User: The target is an ArsR family transcriptional regulator from Micrococcaceae, possibly just one domain of it.

Target sequence: MRILSTIDVLARFGKALADPTRAAILLQIKDGPAFPSDLADSIGVSRQILSNHLACLRDCGLVAAEPVGRRVRYELSDAKLAHALEDLLGTILTVDTICGCAEPECAQDTTAGSLASPDTLEVRS

Starting minibinder, 73 residues: SLDALIAEFKASQETLQGIRREIEEEIEELSESGDPEELEEALEDLEDIDFLMQEEGNLFKRKIKRLRAAQNQ

Co-folded model of the target and the binder:
Amino acid sequence: MRILSTIDVLARFGKALADPTRAAILLQIKDGPAFPSDLADSIGVSRQILSNHLACLRDCGLVAAEPVGRRVRYELSDAKLAHALEDLLGTILTVDTICGCAEPECAQDTTAGSLASPDTLEVRS
Amino acid sequence: SLDALIAEFKASQETLQGIRREIEEEIEELSESGDPEELEEALEDLEDIDFLMQEEGNLFKRKIKRLRAAQNQ
Repeated sequence: MRILSTIDVLARFGKALADPTRAAILLQIKDGPAFPSDLADSIGVSRQILSNHLACLRDCGLVAAEPVGRRVRYELSDAKLAHALEDLLGTILTVDTICGCAEPECAQDTTAGSLASPDTLEVRS
Repeated sequence: SLDALIAEFKASQETLQGIRREIEEEIEELSESGDPEELEEALEDLEDIDFLMQEEGNLFKRKIKRLRAAQNQ
């Protein structure tokens, strides 16, 4: 088993949280496991979109799938992730109304399309 | 290794396909003379199994892509 650098860990969190759908998934399961149907309904996305995001979150090591009889539920891979999300949400930010990281110049060197994608920005509720 | 990853995926899919078949048989029987509530639950179980099979496929593709990239370096 390989230990990730602190930079790699932070980058994984940043990438996951930059997509509104993945952020919603993480927040929904932060307090406990959830079935896919409940996640899709609660977040308001198709099962196909949810399936891809859950695969990404599992591949990044942030989410685990746990069997429950003939069903599966998804949960955070480590309880420390829930605490980290709670602390992040408790942070008070005093900034301008526009985040500079959303500017095209700021995102140029990381343009895999995730931050600049209009679809991911519109999934907010 | 690639062989280990493929074997793991195939074993998982075979297990899930077996569960799926059991659910399909239950749905067929419930459709003939079963409780409507039990039929709805079985239909939900089928949807969840299909979701998991698809999600496992998406995850497998991501792992394969990453493994092949590492081998080419």

Where does the binder sit?

Expert: The site spans the target's helical residues P36, S37, R47, S51, N52, A55, R58 and D59, strand residues A65, P67, R71, V72 and Y74, and loop residues G69 and R70. The binder meets it mainly with helix 2, while helix 1 reaches target R70. All structures and binding effects here are computed, not measured.

User: Taking the best design so far as the parent, what does E56F+L59I do to the binder?

Expert: The predicted effect is strongly negative. In the parent's helix 2, E56 forms a salt bridge with target R58, and L59 rests against target R58 and D59. The mutant removes that charge and puts a β-branched residue in the helix. It has no reliable pose, and either change could be responsible.

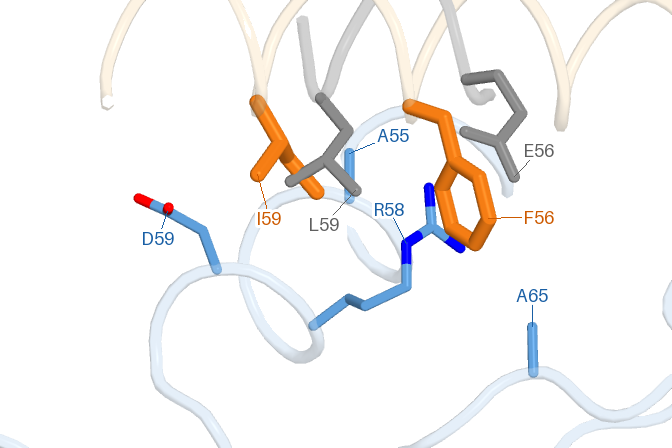
E56F+L59I near target A55, R58, D59 and A65, with old side chains gray, new ones orange and target residues blue. Here and below, any dashes link polar atoms that lie close in one sampled model; the discussion ignores those that don't recur across predictions.

User: What about E55L?

Expert: Its predicted effect is negative. Binder E55, in helix 2, lies against target S51, L54 and A55, hydrogen-bonds to S51 and Y74, and pairs with R58. Leucine yields no dependable pose, perhaps because it offers those polar groups no partner.

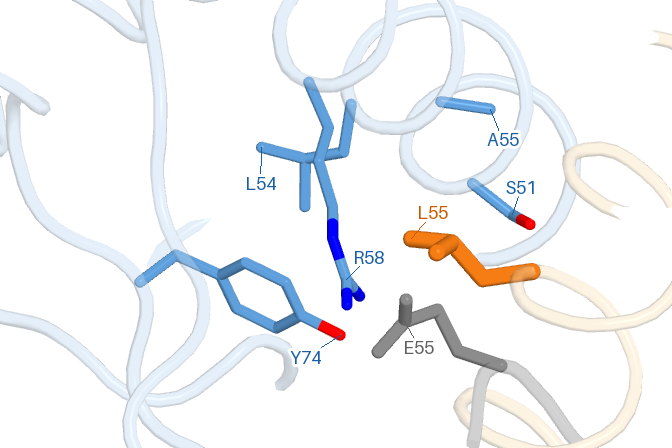
E55L beside target S51, L54, A55, R58 and Y74.

User: And F51I+R62Y?

Expert: This pair has a negative predicted effect. On helix 2, the F51 ring touches target P36, R47, L50, S51, L54 and Y74, while R62 lies along target A55, C56 and D59. Isoleucine has less reach and tyrosine lacks the positive charge, but with the mutant's placement uncertain, their effects cannot be separated.

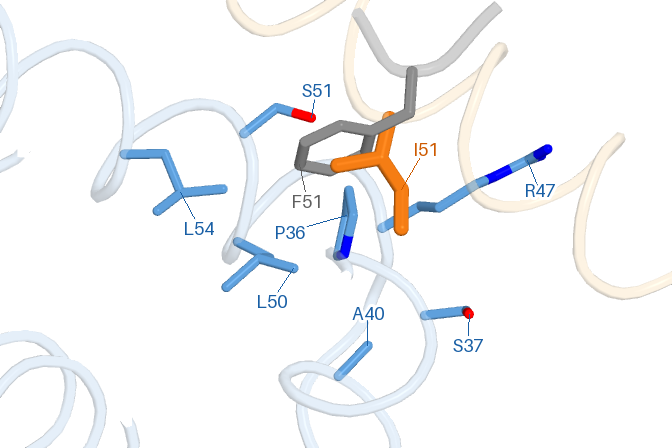
F51I among target P36, R47, L50, S51 and L54.

User: How does E55T fare?

Expert: The predicted effect is neutral. Threonine replaces glutamate's network with a hydrogen bond to target R58, and the pose shifts. Binder L16 and I19 gain target P67, while binder D48 loses target R71 and binder F51 leaves target P36 and R47. Position 55 seems able to manage without a charge.

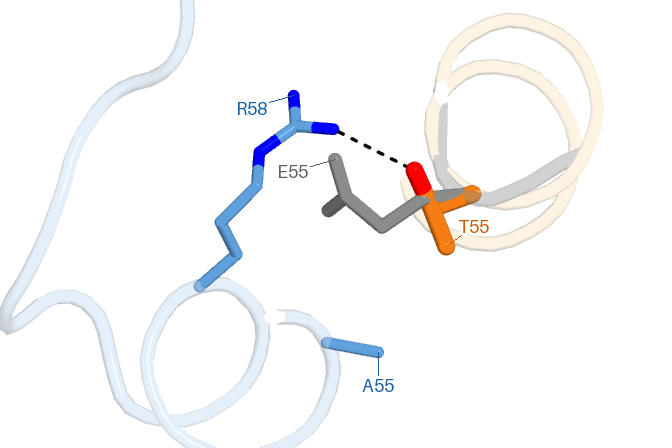
E55T with target A55 and R58.

User: What happens with E56Q?

Expert: Little changes in the prediction. The salt bridge to target R58 dwindles to a glancing contact, and binder E55 no longer nestles against that arginine. The charge at 56 therefore looks dispensable in this parent.

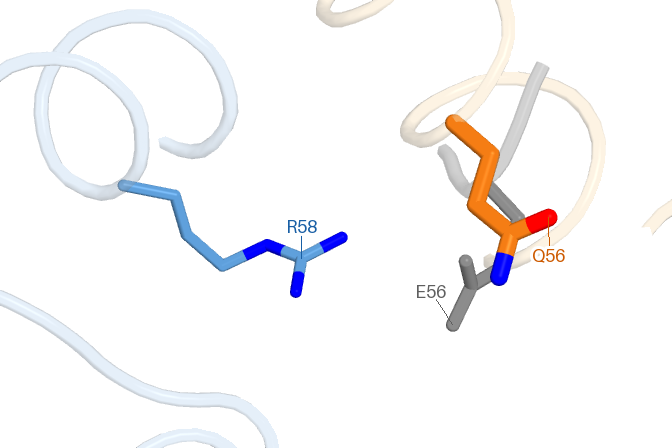
E56Q next to target R58.

User: And I49M+R62K?

Expert: Together they have a neutral predicted effect. In helix 2, I49 only grazes target R70, whereas methionine reaches target V72. Lysine trades the packing of binder R62 for a salt bridge with target D59. Helix 1 gains target P67, but binder D48 and F51 lose contacts, so the exchanges may cancel.

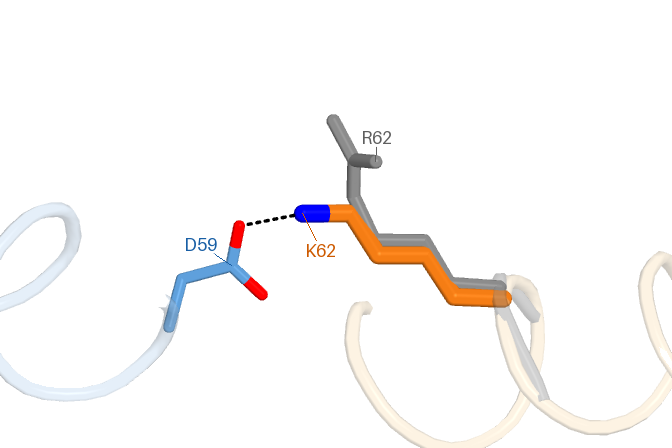
R62K facing target D59.

User: What does L52Y do?

Expert: The predicted effect is positive, and this mutant becomes the parent. Leucine, in helix 2, touches target V72. Tyrosine keeps that contact and extends to target A65, while binder L59 gains target A55. The larger ring probably covers the nonpolar strand surface more fully.

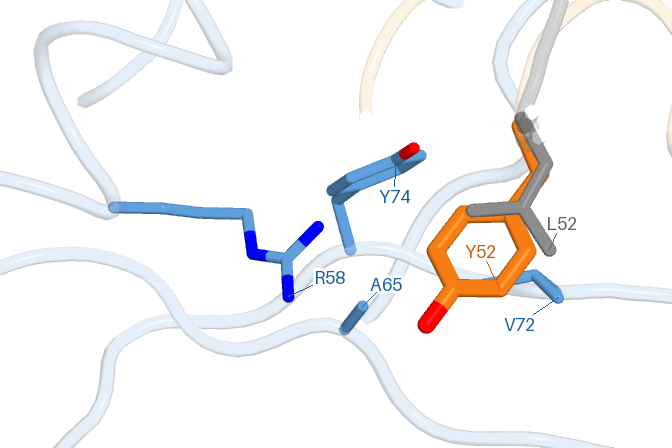
L52Y with target R58, A65, V72 and Y74.

User: How about E26H+R62E?

Expert: Here the predicted effect is negative. In helix 1, histidine still touches target R70 but gives up the salt bridge of E26. Glutamate at 62 loses the arginine's contacts with target A55, C56 and D59, plausibly repelled by that aspartate. Binder D48 also switches from target R71 to R47. Either charge change could account for the result.

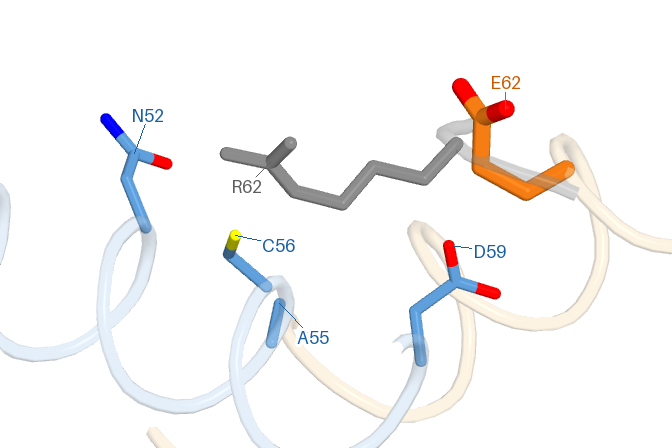
R62E near target N52, A55, C56 and D59.

User: What comes of I23Q+N58Y?

Expert: A strongly negative effect is predicted. Binder I23, in helix 1, leans on target R70, and binder N58, in helix 2, hydrogen-bonds to target S51 and N52. Glutamine is less hydrophobic and tyrosine may crowd a polar spot, though without a trustworthy pose both explanations are guesses.

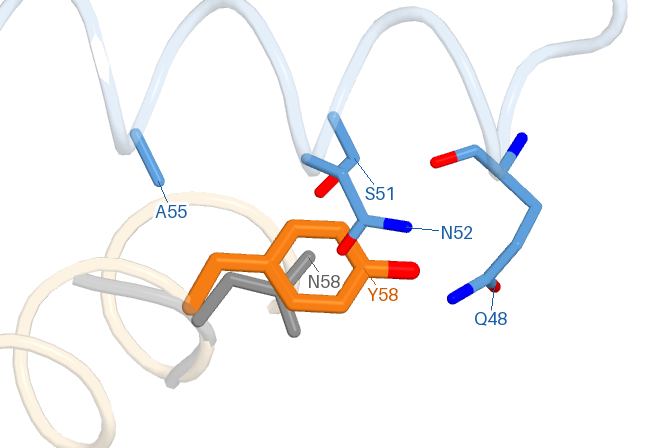
N58Y beside target Q48, S51, N52 and A55.

User: And E22I+Q54V?

Expert: The predicted effect is strongly negative. Position 22, in helix 1, makes no lasting target contact with either residue. In helix 2, Q54 hydrogen-bonds to target Q48 and touches target S51, while valine only brushes S51. Neighboring binder E55 and R62 lose contacts too. That points toward Q54V, although an indirect cost from E22I remains possible.

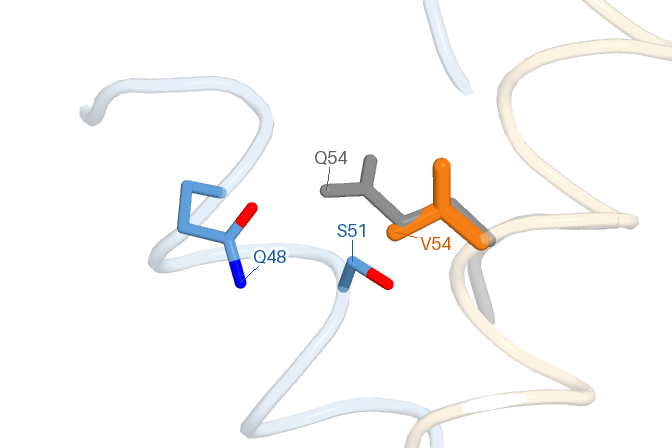
Q54V with target Q48 and S51.

User: What is the result of E55H+L59N?

Expert: This mutant's predicted effect is positive, making it the new parent. Histidine gives up glutamate's links to target S51, L54 and Y74, but sits against target A55 and R58 and hydrogen-bonds to R58 and D59. Asparagine drops leucine's packing and merely skims target D59. The pose shifts, bringing binder L16 to target P67 and binder E44 to target R47. A ring that both packs and hydrogen-bonds may suit this mixed surface, but neither change is tested alone.

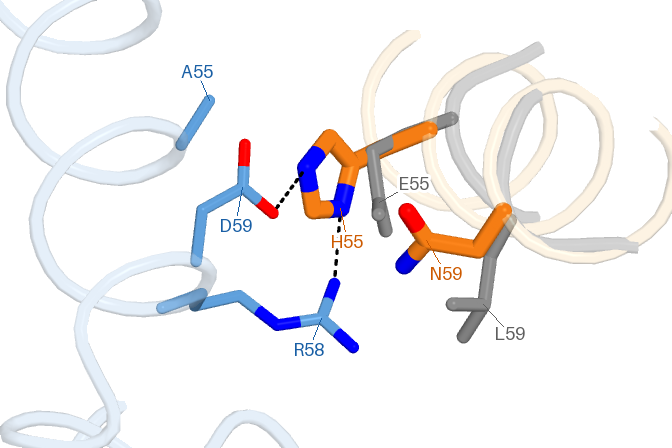
E55H+L59N with target A55, R58 and D59.

User: How does L16F+E44R turn out?

Expert: The predicted effect is strongly negative. In helix 1, phenylalanine keeps leucine's contact with target P67 and adds V72. In helix 2, E44 pairs with target R47, whereas arginine turns to target S37, D38 and D41. The binder shifts, breaking the bonds from its D48 to target R47 and from its H55 to target D59. Those losses may outweigh the new salt bridges.

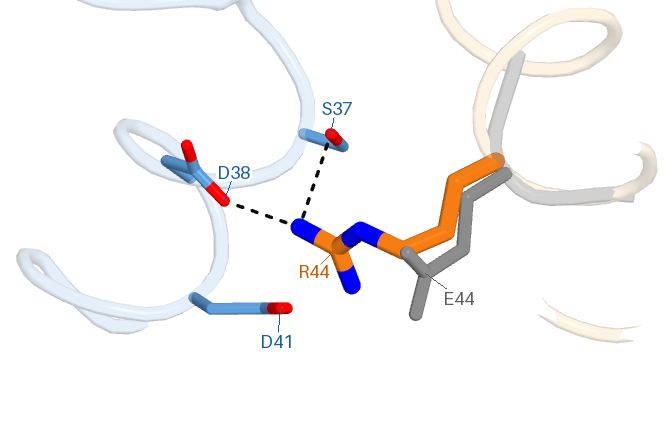
E44R with target S37, D38 and D41.

User: And E44R+N59M?

Expert: That combination is neutral in the prediction. Binder R44 again pairs with target D38 and D41, and M59 settles on target A55 and R58, which asparagine misses. As the pose moves, binder E47 and D48 lose target R47, and binder L16 leaves target P67. Since E44R is tolerated here, either L16F hurts the previous mutant or N59M compensates in this one.

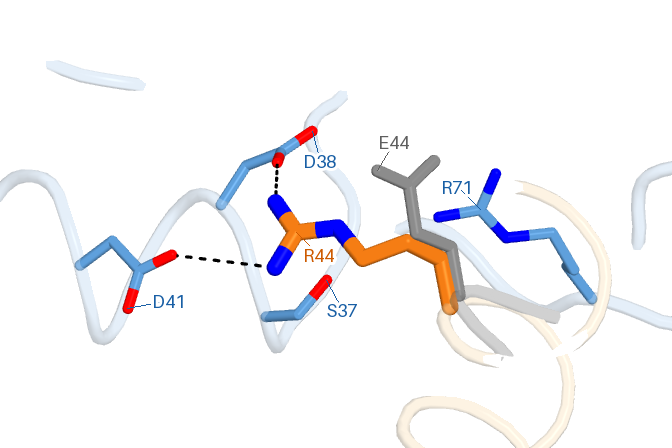
E44R near target S37, D38, D41 and R71.

User: What about L16M+H55E?

Expert: Its predicted effect is strongly negative. The parent's L16 contacts target P67, and its H55 engages target A55, R58 and D59. The mutant has no convincing pose. Glutamate serves at 55 in earlier parents, so it may depend on leucine at 59, or L16M may be the problem.

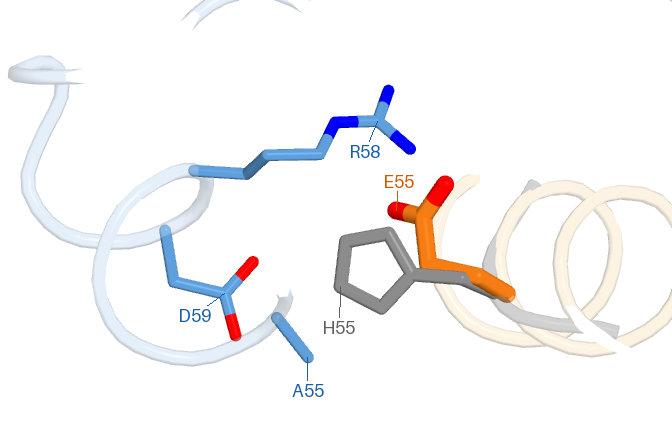
H55E beside target A55, R58 and D59.

User: What does I49M+N59M give?

Expert: A positive predicted effect, so both changes carry forward. Methionine at 49 lies against target R70, as isoleucine does in this parent. M59 lightly touches target R58 as well as D59, and binder H55 loses its hydrogen bond to R58. These contacts do not explain the gain, and each change also appears in a neutral mutant.

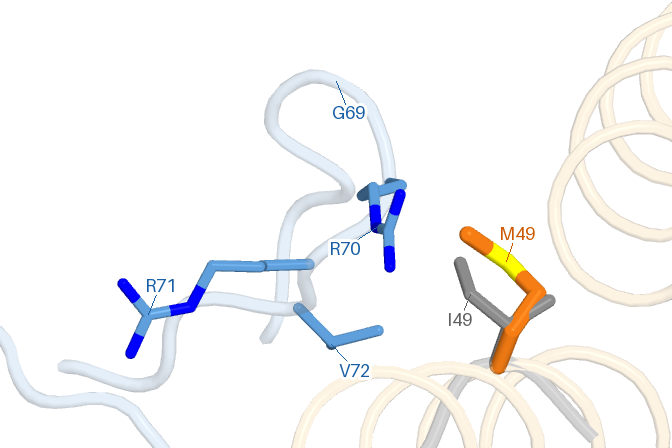
I49M with target G69, R70, R71 and V72.

User: And E47D+F51M?

Expert: The predicted effect is strongly negative. Both sit in helix 2. Aspartate, shorter than glutamate, loses the salt bridge to target R47, and methionine keeps the ring's contact with target S51 but not A55. Binder E44 also loses its backbone hydrogen bond to target R47, and binder H55 lifts off target A55. Reduced reach and reduced bulk may both contribute.

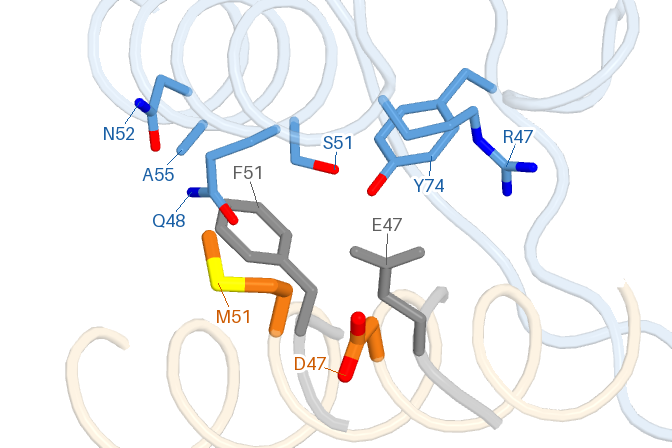
E47D+F51M with target R47, S51, N52 and A55.

User: Which design comes out best?

Expert: The one carrying I49M+L52Y+E55H+L59M relative to the start. It is predicted to bind far better, and its modelled interface is well defined.

Final sequence: SLDALIAEFKASQETLQGIRREIEEEIEELSESGDPEELEEALEDLEDMDFYMQHEGNMFKRKIKRLRAAQNQ

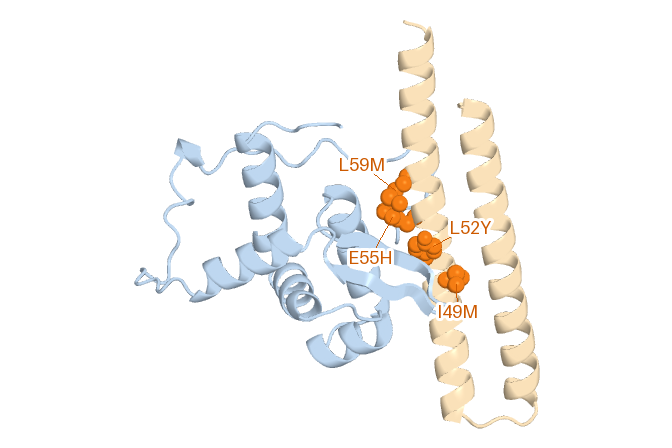
The final complex, with the target pale blue, the binder pale orange and side chains that differ from the start as orange spheres.

User: What does this target want from a binder?

Expert: The predictions favor a helix with a ring-rich center and charged flanks. Tyrosine at binder 52, covering target A65, P67 and V72, is the only gain traced to a single change. Beside it, they favor F51 against target S51 and A55, and histidine at 55 reaching target A55, R58 and D59, with methionines at 49 and 59.

Around that center, binder E44, E47 and D48 face target R47, while binder E26 and D45 pair with target R70. Binder R62 pairs with target D59, and binder E56 with target R58, though glutamine is tolerated at 56. Nonpolar binder L16 covers target P67, and I19 and I23 flank target R70.

The predictions argue against leucine at binder 55. More tentatively, because the changes come in pairs, they disfavor replacing L16 or F51, shortening E47, putting an acid at 62, or swapping polar Q54 and N58 for valine and tyrosine.